# Walking a nanobody across a helical face of a DUF2294 domain

The target was a bacterial DUF2294 domain-containing protein, and the binder was a nanobody, a single antibody domain that makes contact mostly through three loops, CDR1 to CDR3. Everything below, structures and rankings alike, came from computation; no experiment has tested whether any of these designs binds.

Target sequence: MIRPLLHKTKGQIEAEISDALTRFEKEHMGRGPLETKTYILEDMIIVRFRGVLTRSELALAKSDKNARARELIKLVRIELIENGRDELEDKIRSLTRRRVRSLHTDISTATGEKVIIFTLDRPIEFD

Starting nanobody: EVQLVESGGGVVQPGGSLRLSCVASRITFRDRIIAWYRQTPGNQRDWLATILRSGSQHYADSVKGRFTVSRDNAKNTVYLQMNSLRPEDTALYYCRDWVFDYWGQGTLVTVSS

This is the structural model for those sequences.
Amino acid sequence: MIRPLLHKTKGQIEAEISDALTRFEKEHMGRGPLETKTYILEDMIIVRFRGVLTRSELALAKSDKNARARELIKLVRIELIENGRDELEDKIRSLTRRRVRSLHTDISTATGEKVIIFTLDRPIEFD
Amino acid sequence: EVQLVESGGGVVQPGGSLRLSCVASRITFRDRIIAWYRQTPGNQRDWLATILRSGSQHYADSVKGRFTVSRDNAKNTVYLQMNSLRPEDTALYYCRDWVFDYWGQGTLVTVSS
Repeated sequence: MIRPLLHKTKGQIEAEISDALTRFEKEHMGRGPLETKTYILEDMIIVRFRGVLTRSELALAKSDKNARARELIKLVRIELIENGRDELEDKIRSLTRRRVRSLHTDISTATGEKVIIFTLDRPIEFD
Repeated sequence: EVQLVESGGGVVQPGGSLRLSCVASRITFRDRIIAWYRQTPGNQRDWLATILRSGSQHYADSVKGRFTVSRDNAKNTVYLQMNSLRPEDTALYYCRDWVFDYWGQGTLVTVSS
């Protein structure tokens, strides 16, 4: 007799990751993103956020007088991710049963879009 | 409730110096990214300087070499040391918690003969 496996689908895990990372953004970044979308591709998790920059950051990024401003915004956002890195990796492990091998992130100061990419020790398996 | 309070503004002659202070209630600046801005009437607030959690300091080109941002964790205070002040530095100066957008009420600096 084969019992049914009560496992989460790819879409369910993607939604849970999006919800977890939205909460992380609200808690650590001062505001929640307008949208969070997650894509699982074998041993990678790609998370896209829209609307992550504050009004002040957007204004700073548009100023031609502050050539370092876009770099500073990126440095701030990287520092925030590194400070919360253990929490992020633990959440990914709990949701996927995979260990994070590497984390990559960048933000577009022109659009306020952010990407976080997790690479994993092995691909996520779904039922 | 979190409040940021700036102090140390005043009237100074060109070439003079002032040190501004920013203190906060109910938060510890050790873990915060704190920035200084200034504003003249009818204009947007201009970013001047930021101190990161690591202690790394970043400056707008207009003040680099003249202004220094620093943090004293024992006093829970962030400072802006302003040297070689010019009439165009006359403004209302604000500190800001970068991430959470807490702002103070500002402290006025007037640079005139």

Residues are numbered sequentially along each chain as shown, not by an antibody scheme.

In the predicted pose, the nanobody lay across helical residues of the target, with CDR3 reaching toward a nearby loop. Binder Trp98, in CDR3, sat at the centre, packed against target Leu60, Leu72, Ile73 and Val76 and hydrogen-bonded to target Glu57. Binder Trp47, from the framework, covered Leu60, Asn66 and Leu72. In CDR2, Arg53 and Ser54 both bonded to target Glu79 through their backbones, and Ser54 added a side-chain bond. Binder Ile33 lay on Val76, Val99 on Met29 and Leu80, and Phe100 on Gly30.

Each mutant was compared with the reference, meaning the best design so far. An edit that ranked better joined the reference; any other was dropped.

## p.Leu52Tyr

This edit exchanged a CDR2 leucine for tyrosine, and the mutant ranked far worse, so the reference stayed as it was. Leu52 had only grazed target Leu72, Val76 and Glu79. With tyrosine, the prediction settled on no reliable placement, so there were no new contacts to read. Tyrosine's extra bulk or its polar hydroxyl may have suited this largely greasy spot poorly.

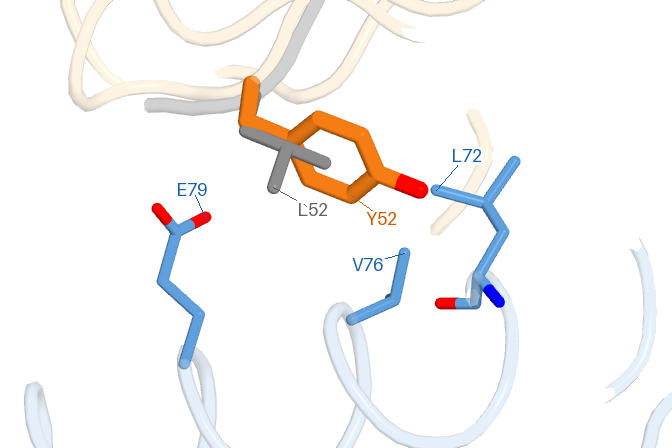
Close-up of p.Leu52Tyr laid onto the earlier design's pose, with the old side chain gray, the new one orange, and target Leu72, Val76 and Glu79 blue. The close-ups each come from a single predicted structure, whose polar contacts are dashed; some don't hold up in repeat predictions, and the text doesn't count them.

## p.Phe100Arg

Here a CDR3 phenylalanine became arginine, and the mutant ranked about the same; the edit was not kept. Both side chains packed on target Gly30, and binder Arg53 picked up a contact with target Asn83. Glycine has no side chain to favor an aromatic ring over a charged chain, which may be why the swap mattered so little.

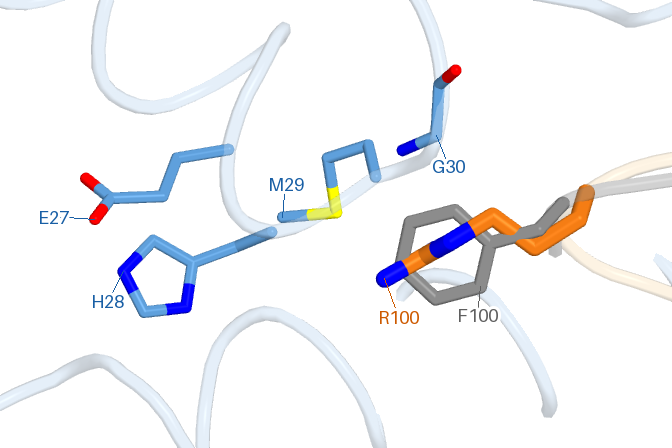
Close-up of p.Phe100Arg, with target Glu27, His28, Met29 and Gly30.

## p.Arg53Ile

This edit put isoleucine in place of a CDR2 arginine. The mutant was expected to be a stronger binder and became the new reference. The backbone hydrogen bond from position 53 to target Glu79 survived, as it can when only the side chain changes. Arginine had packed on Glu79; isoleucine packed there and on Asn83 too. Elsewhere, binder Asp46 formed a salt bridge with target Lys65. A compact, uncharged side chain may simply have settled better here, though the distant salt bridge could have contributed.

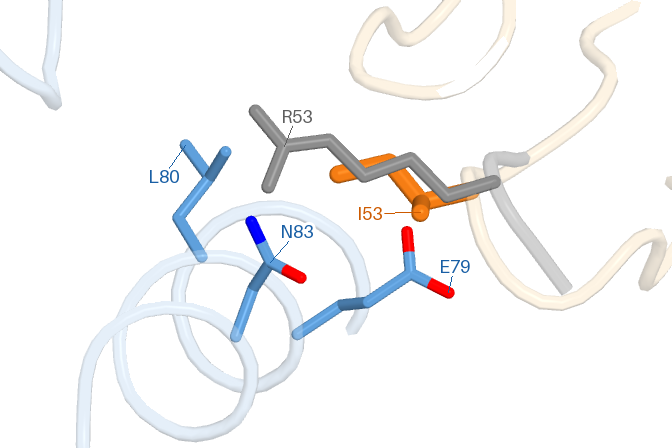
Close-up of p.Arg53Ile, with target Glu79, Leu80 and Asn83.

## p.Ser56Ala

A CDR2 serine was trimmed to alanine, and the ranking hardly moved; the reference was unchanged. Neither side chain had a steady contact with the target, so losing a hydroxyl probably cost little. The contact between binder Ile53 and target Asn83 disappeared, with no visible penalty.

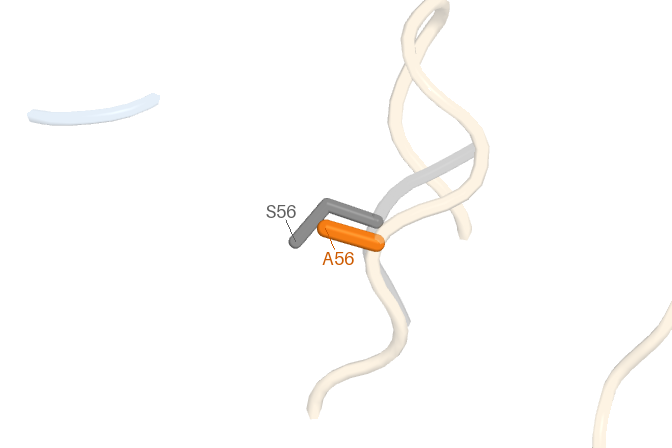
Close-up of p.Ser56Ala, where no target residue is close enough to be drawn.

## p.Thr50Asn

In this mutant, asparagine replaced a CDR2 threonine, and the result was expected to be a weaker binder. The edit was dropped. Thr50 had lightly touched target Leu72, and Asn50 brushed Leu72 and Val76. The larger changes lay next door: binder Trp98 lost its packing on Leu72 and Val76, and binder Asp101 lost a hydrogen bond to target Ser56. A more polar side chain beside Leu72 may have disturbed the greasy packing around Trp98.

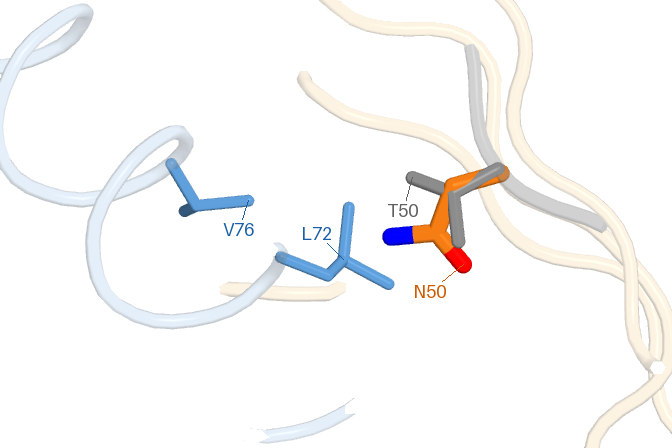
Close-up of p.Thr50Asn, with target Leu72 and Val76.

## p.Phe100Tyr

Position 100 was edited again, this time from phenylalanine to tyrosine, and again the mutant ranked level with the reference, which stood. The ring still packed on target Gly30. Binder Trp98 gained a contact with Ile73 while Ile53 lost one with Asn83. The added hydroxyl found no recorded partner, consistent with its small effect.

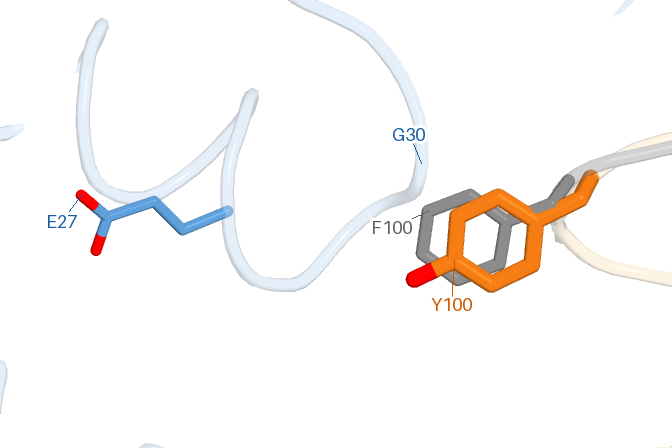
Close-up of p.Phe100Tyr, with target Glu27 and Gly30.

## p.Trp98Lys

The edit replaced the central CDR3 tryptophan with lysine, and the mutant ranked far worse; it was not carried forward. Trp98 had covered target Leu60, Leu72 and Val76 while packing on and hydrogen-bonding to Glu57. No trustworthy pose emerged for the lysine version. Lysine lacks the broad aromatic surface that suits such a nonpolar patch, and the presence of acidic Glu57 evidently did not make up for that in the prediction.

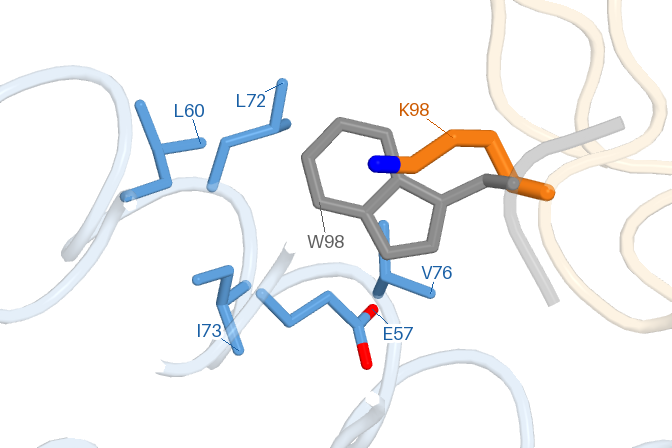
Close-up of p.Trp98Lys, with target Glu57, Leu60, Leu72, Ile73 and Val76.

## p.Leu52His

Leucine 52 in CDR2 was now exchanged for histidine, and this mutant too ranked far worse, leaving the reference in place. In the reference, Leu52 packed on target Glu79. With histidine the predicted placement was again unreliable. Like tyrosine, histidine is a ring carrying polar groups, a plausible mismatch for a position close to Leu75 and Val76.

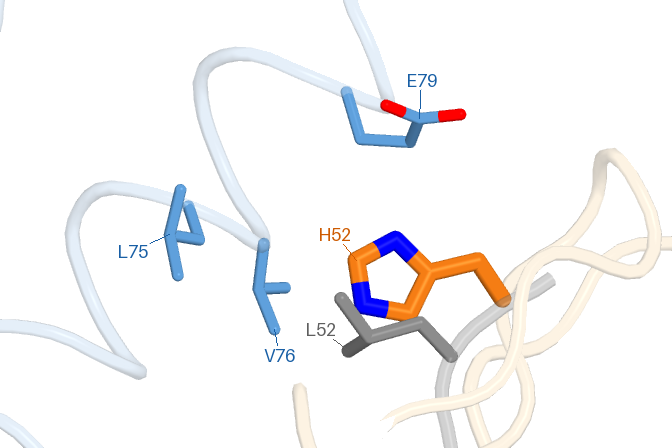
Close-up of p.Leu52His, with target Leu75, Val76 and Glu79.

## p.Asp101Glu

This edit lengthened an acidic CDR3 side chain, aspartate to glutamate, keeping its charge. The mutant ranked better and became the reference. Asp101 had hydrogen-bonded to target Ser56. Glu101 instead packed on Thr54 and bonded to the backbone of Arg55 and Ser56. The extra length probably allowed that reach. Binder Asp61 also gained a backbone hydrogen bond to target Asn66, while Val99 lost its contact with Leu80.

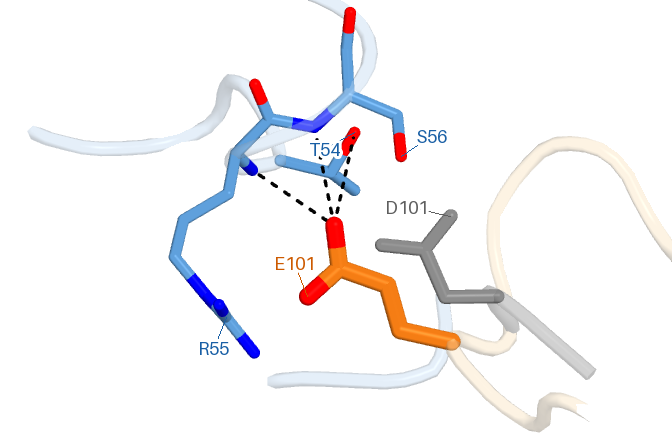
Close-up of p.Asp101Glu, with target Thr54, Arg55 and Ser56.

## p.Ile33Val

A CDR1 isoleucine was shortened to valine, and the mutant was expected to be a stronger binder than the reference, whose place it took. Ile33 had packed on target Val76, Glu79 and Leu80; Val33 kept Val76 and Leu80 only. Its neighbors gained, however: binder Leu52 now packed on Val76, Trp98 on Ile73 and Val99 on Leu80. The smaller side chain may have left them room to settle closer.

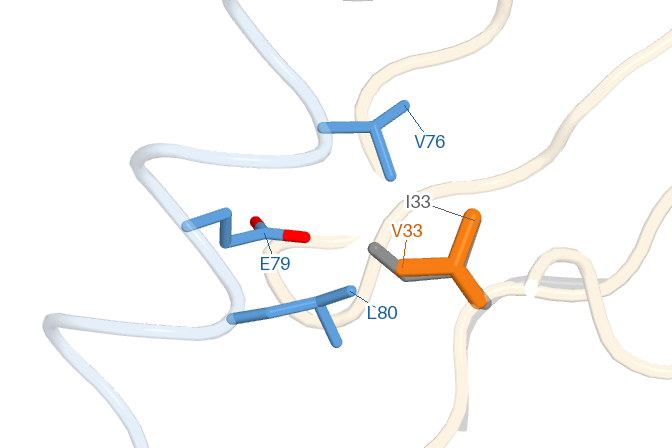
Close-up of p.Ile33Val, with target Val76, Glu79 and Leu80.

## p.Thr50Tyr

Threonine 50 in CDR2 was next enlarged to tyrosine, and the mutant ranked worse, so the edit went no further. On its own terms the new residue did well: it packed on target Leu72 and Val76 and its side chain hydrogen-bonded to the backbone of Leu72. Yet binder Trp98 lost its packing on Leu72, as it had with asparagine. The bulky ring may have crowded out the tryptophan, a poor exchange.

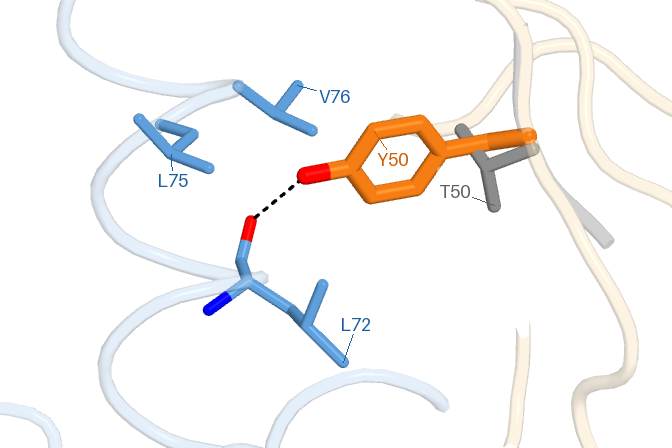
Close-up of p.Thr50Tyr, with target Leu72, Leu75 and Val76.

## p.Phe100Leu

Here the CDR3 phenylalanine gave way to leucine, with no real change in rank, and the reference was retained. Phe100 had packed on target His28 and Gly30, whereas Leu100 made only light contact with Met29 and Gly30. Binder Val99 also lost Leu80. That these losses cost so little suggests that position 100 contributed only modestly.

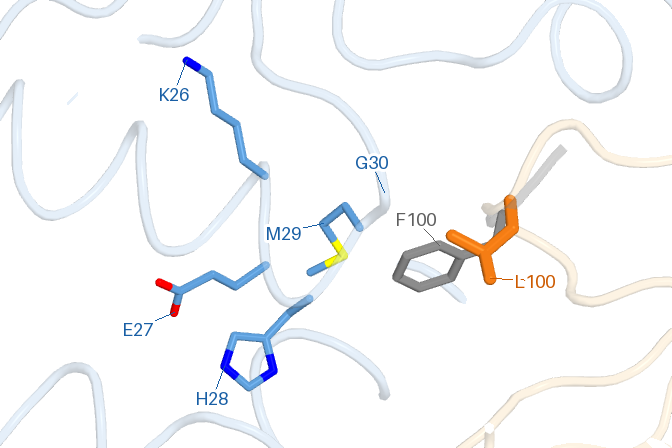
Close-up of p.Phe100Leu, with target Lys26, Glu27, His28, Met29 and Gly30.

## p.Glu101Phe

The CDR3 glutamate was replaced by phenylalanine, and the mutant was expected to be a weaker binder; the edit was discarded. Glu101 had packed on target Thr54 and hydrogen-bonded to the backbone of Arg55. Phe101 held no steady contact, and the bond from binder Asp61 to Asn66 vanished as well. Phenylalanine's side chain cannot hydrogen-bond as a carboxylate does, which probably explains part of the drop.

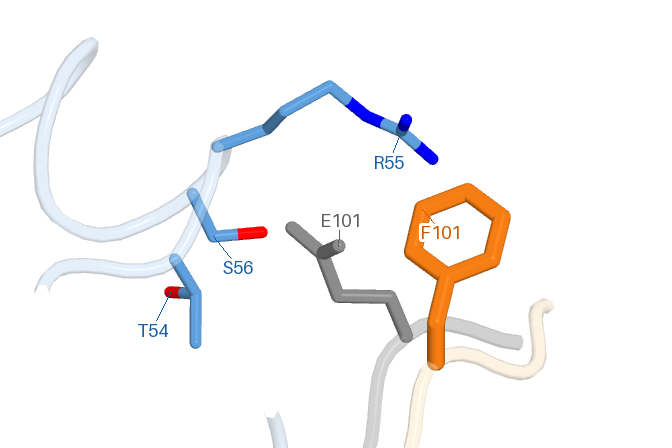
Close-up of p.Glu101Phe, with target Thr54, Arg55 and Ser56.

## p.Glu101Trp

Tryptophan was then tried in place of the same glutamate, and this mutant also ranked worse, so Glu101 stayed. The contacts with target Thr54 and Arg55 were lost once more. Binder Val99 gained Gly30, but Trp98 gave up Ile73. As with phenylalanine, a large aromatic group seems a poor substitute for an acid at this polar loop.

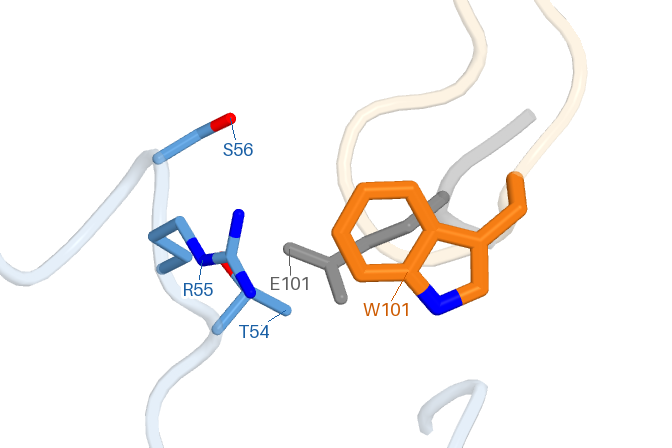
Close-up of p.Glu101Trp, with target Thr54, Arg55 and Ser56.

## p.Val33Leu

This edit enlarged the CDR1 valine to leucine, and the mutant ranked worse; valine remained in the reference. Leu33 still packed on target Val76 and Leu80, so its own contacts do not account for the result. What disappeared was around it: binder Leu52 on Val76, Trp98 on Ile73 and Val99 on Leu80. Those are the very contacts that had appeared with valine, which fits the idea that extra bulk here disturbs the neighbors.

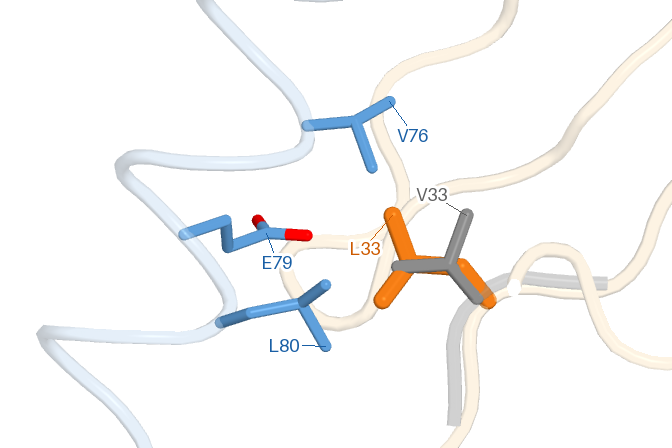
Close-up of p.Val33Leu, with target Val76, Glu79 and Leu80.

## p.Asp31Thr

A CDR1 aspartate became threonine, and the mutant ranked on a par with the reference, which was kept. Either residue made only fleeting contact with target Asn83, so removing the negative charge probably had little to act on. Binder Arg32 gained a side-chain hydrogen bond to the backbone of His28, without a clear benefit.

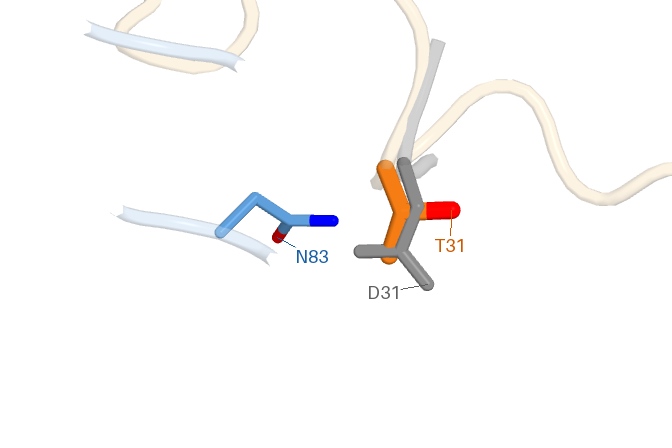
Close-up of p.Asp31Thr, with target Asn83.

## p.Leu52Phe

Position 52 in CDR2 received phenylalanine in place of leucine, and the ranking was essentially unchanged; leucine stayed. Leu52 had packed on target Leu75, Val76 and Glu79, and Phe52 touched all three plus Leu72. Phenylalanine is tyrosine without the hydroxyl, so polarity, rather than the ring alone, may have been the trouble earlier, though the tyrosine was tested in an older reference.

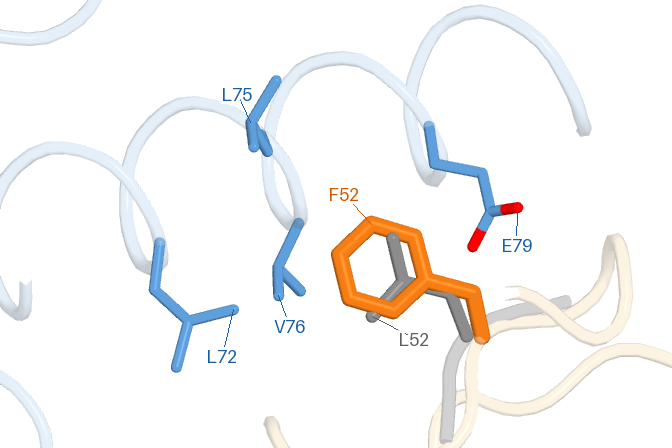
Close-up of p.Leu52Phe, with target Leu72, Leu75, Val76 and Glu79.

## p.Ile53Tyr

The CDR2 isoleucine was changed to tyrosine, and the mutant was expected to be a weaker binder, so it was set aside. Position 53 kept its backbone bond to target Glu79 and its packing on Glu79 and Asn83. The losses were in CDR3, where Val99 left Leu80 and Phe100 left His28. Tyrosine's greater size may have shifted the fit, but the local contacts alone do not explain the drop.

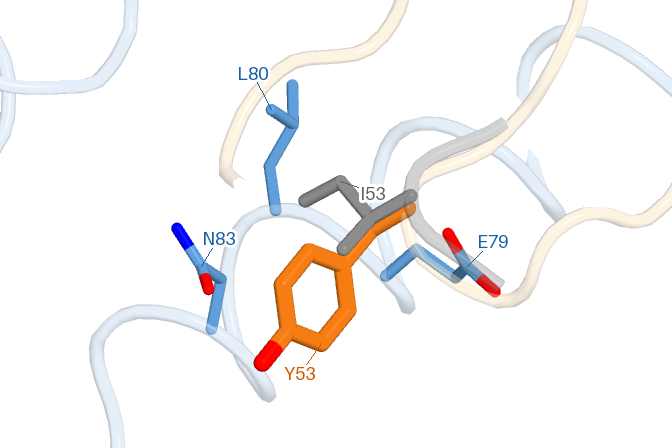
Close-up of p.Ile53Tyr, with target Glu79, Leu80 and Asn83.

## p.His58Trp

Tryptophan replaced a CDR2 histidine, and the mutant ranked about the same, so the reference kept its histidine. His58 had packed on target Leu72 alone; Trp58 spread over Arg68, Glu71, Leu72 and Leu75, and binder Asp31 gained Asn83. The contacts do not show why this larger footprint brought no gain.

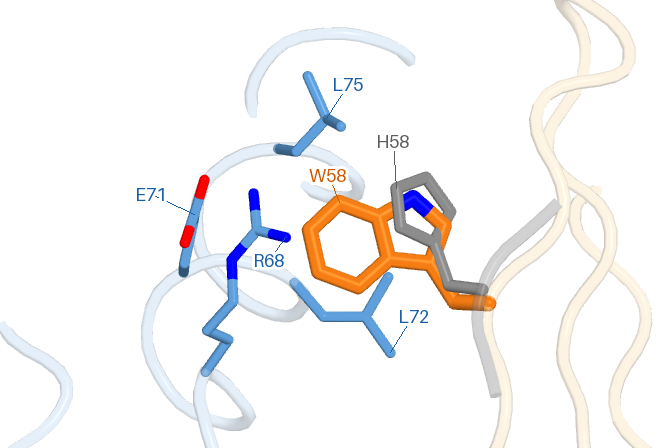
Close-up of p.His58Trp, with target Arg68, Glu71, Leu72 and Leu75.

## The final design

The overall best was the reference carrying p.Arg53Ile, p.Asp101Glu and p.Ile33Val. It ranked far better than the starting design, with a confidently predicted interface.

Final nanobody: EVQLVESGGGVVQPGGSLRLSCVASRITFRDRVIAWYRQTPGNQRDWLATILISGSQHYADSVKGRFTVSRDNAKNTVYLQMNSLRPEDTALYYCRDWVFEYWGQGTLVTVSS

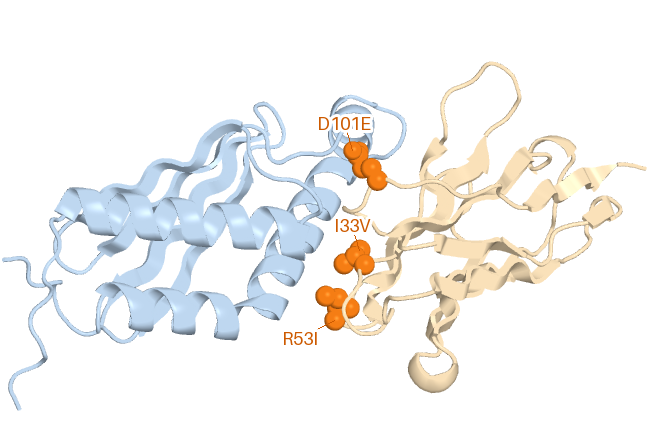
The whole final complex, with the target pale blue, the binder pale orange, and the side chains that differ from the start shown as orange spheres.

## What this target wants from a binder

The predictions favor a broad nonpolar side chain over target Leu60, Leu72, Ile73 and Val76. Trp98 filled that role, and lysine, the only alternative tried, fared very badly. Next to it, position 52 favored a hydrophobic residue: leucine and phenylalanine ranked alike, while tyrosine and histidine did not hold a reliable pose.

Fit around this core mattered as much as contact count. Position 33 favored valine over the larger isoleucine and leucine, and position 50 favored threonine over asparagine and tyrosine, both of which cost Trp98 its packing on Leu72. Position 53 favored isoleucine over arginine and tyrosine, while its backbone bond to Glu79 persisted with all three.

At the edge, near target Thr54 to Ser56, position 101 favored an acid, and glutamate over the shorter aspartate; large aromatics there are best avoided. Positions 31, 56, 58 and 100 tolerated every edit tried, which leaves them freer for other design needs. The broader lesson is to check what an edit does to its neighbors: a new side chain can gain contacts of its own and still be predicted to weaken the whole.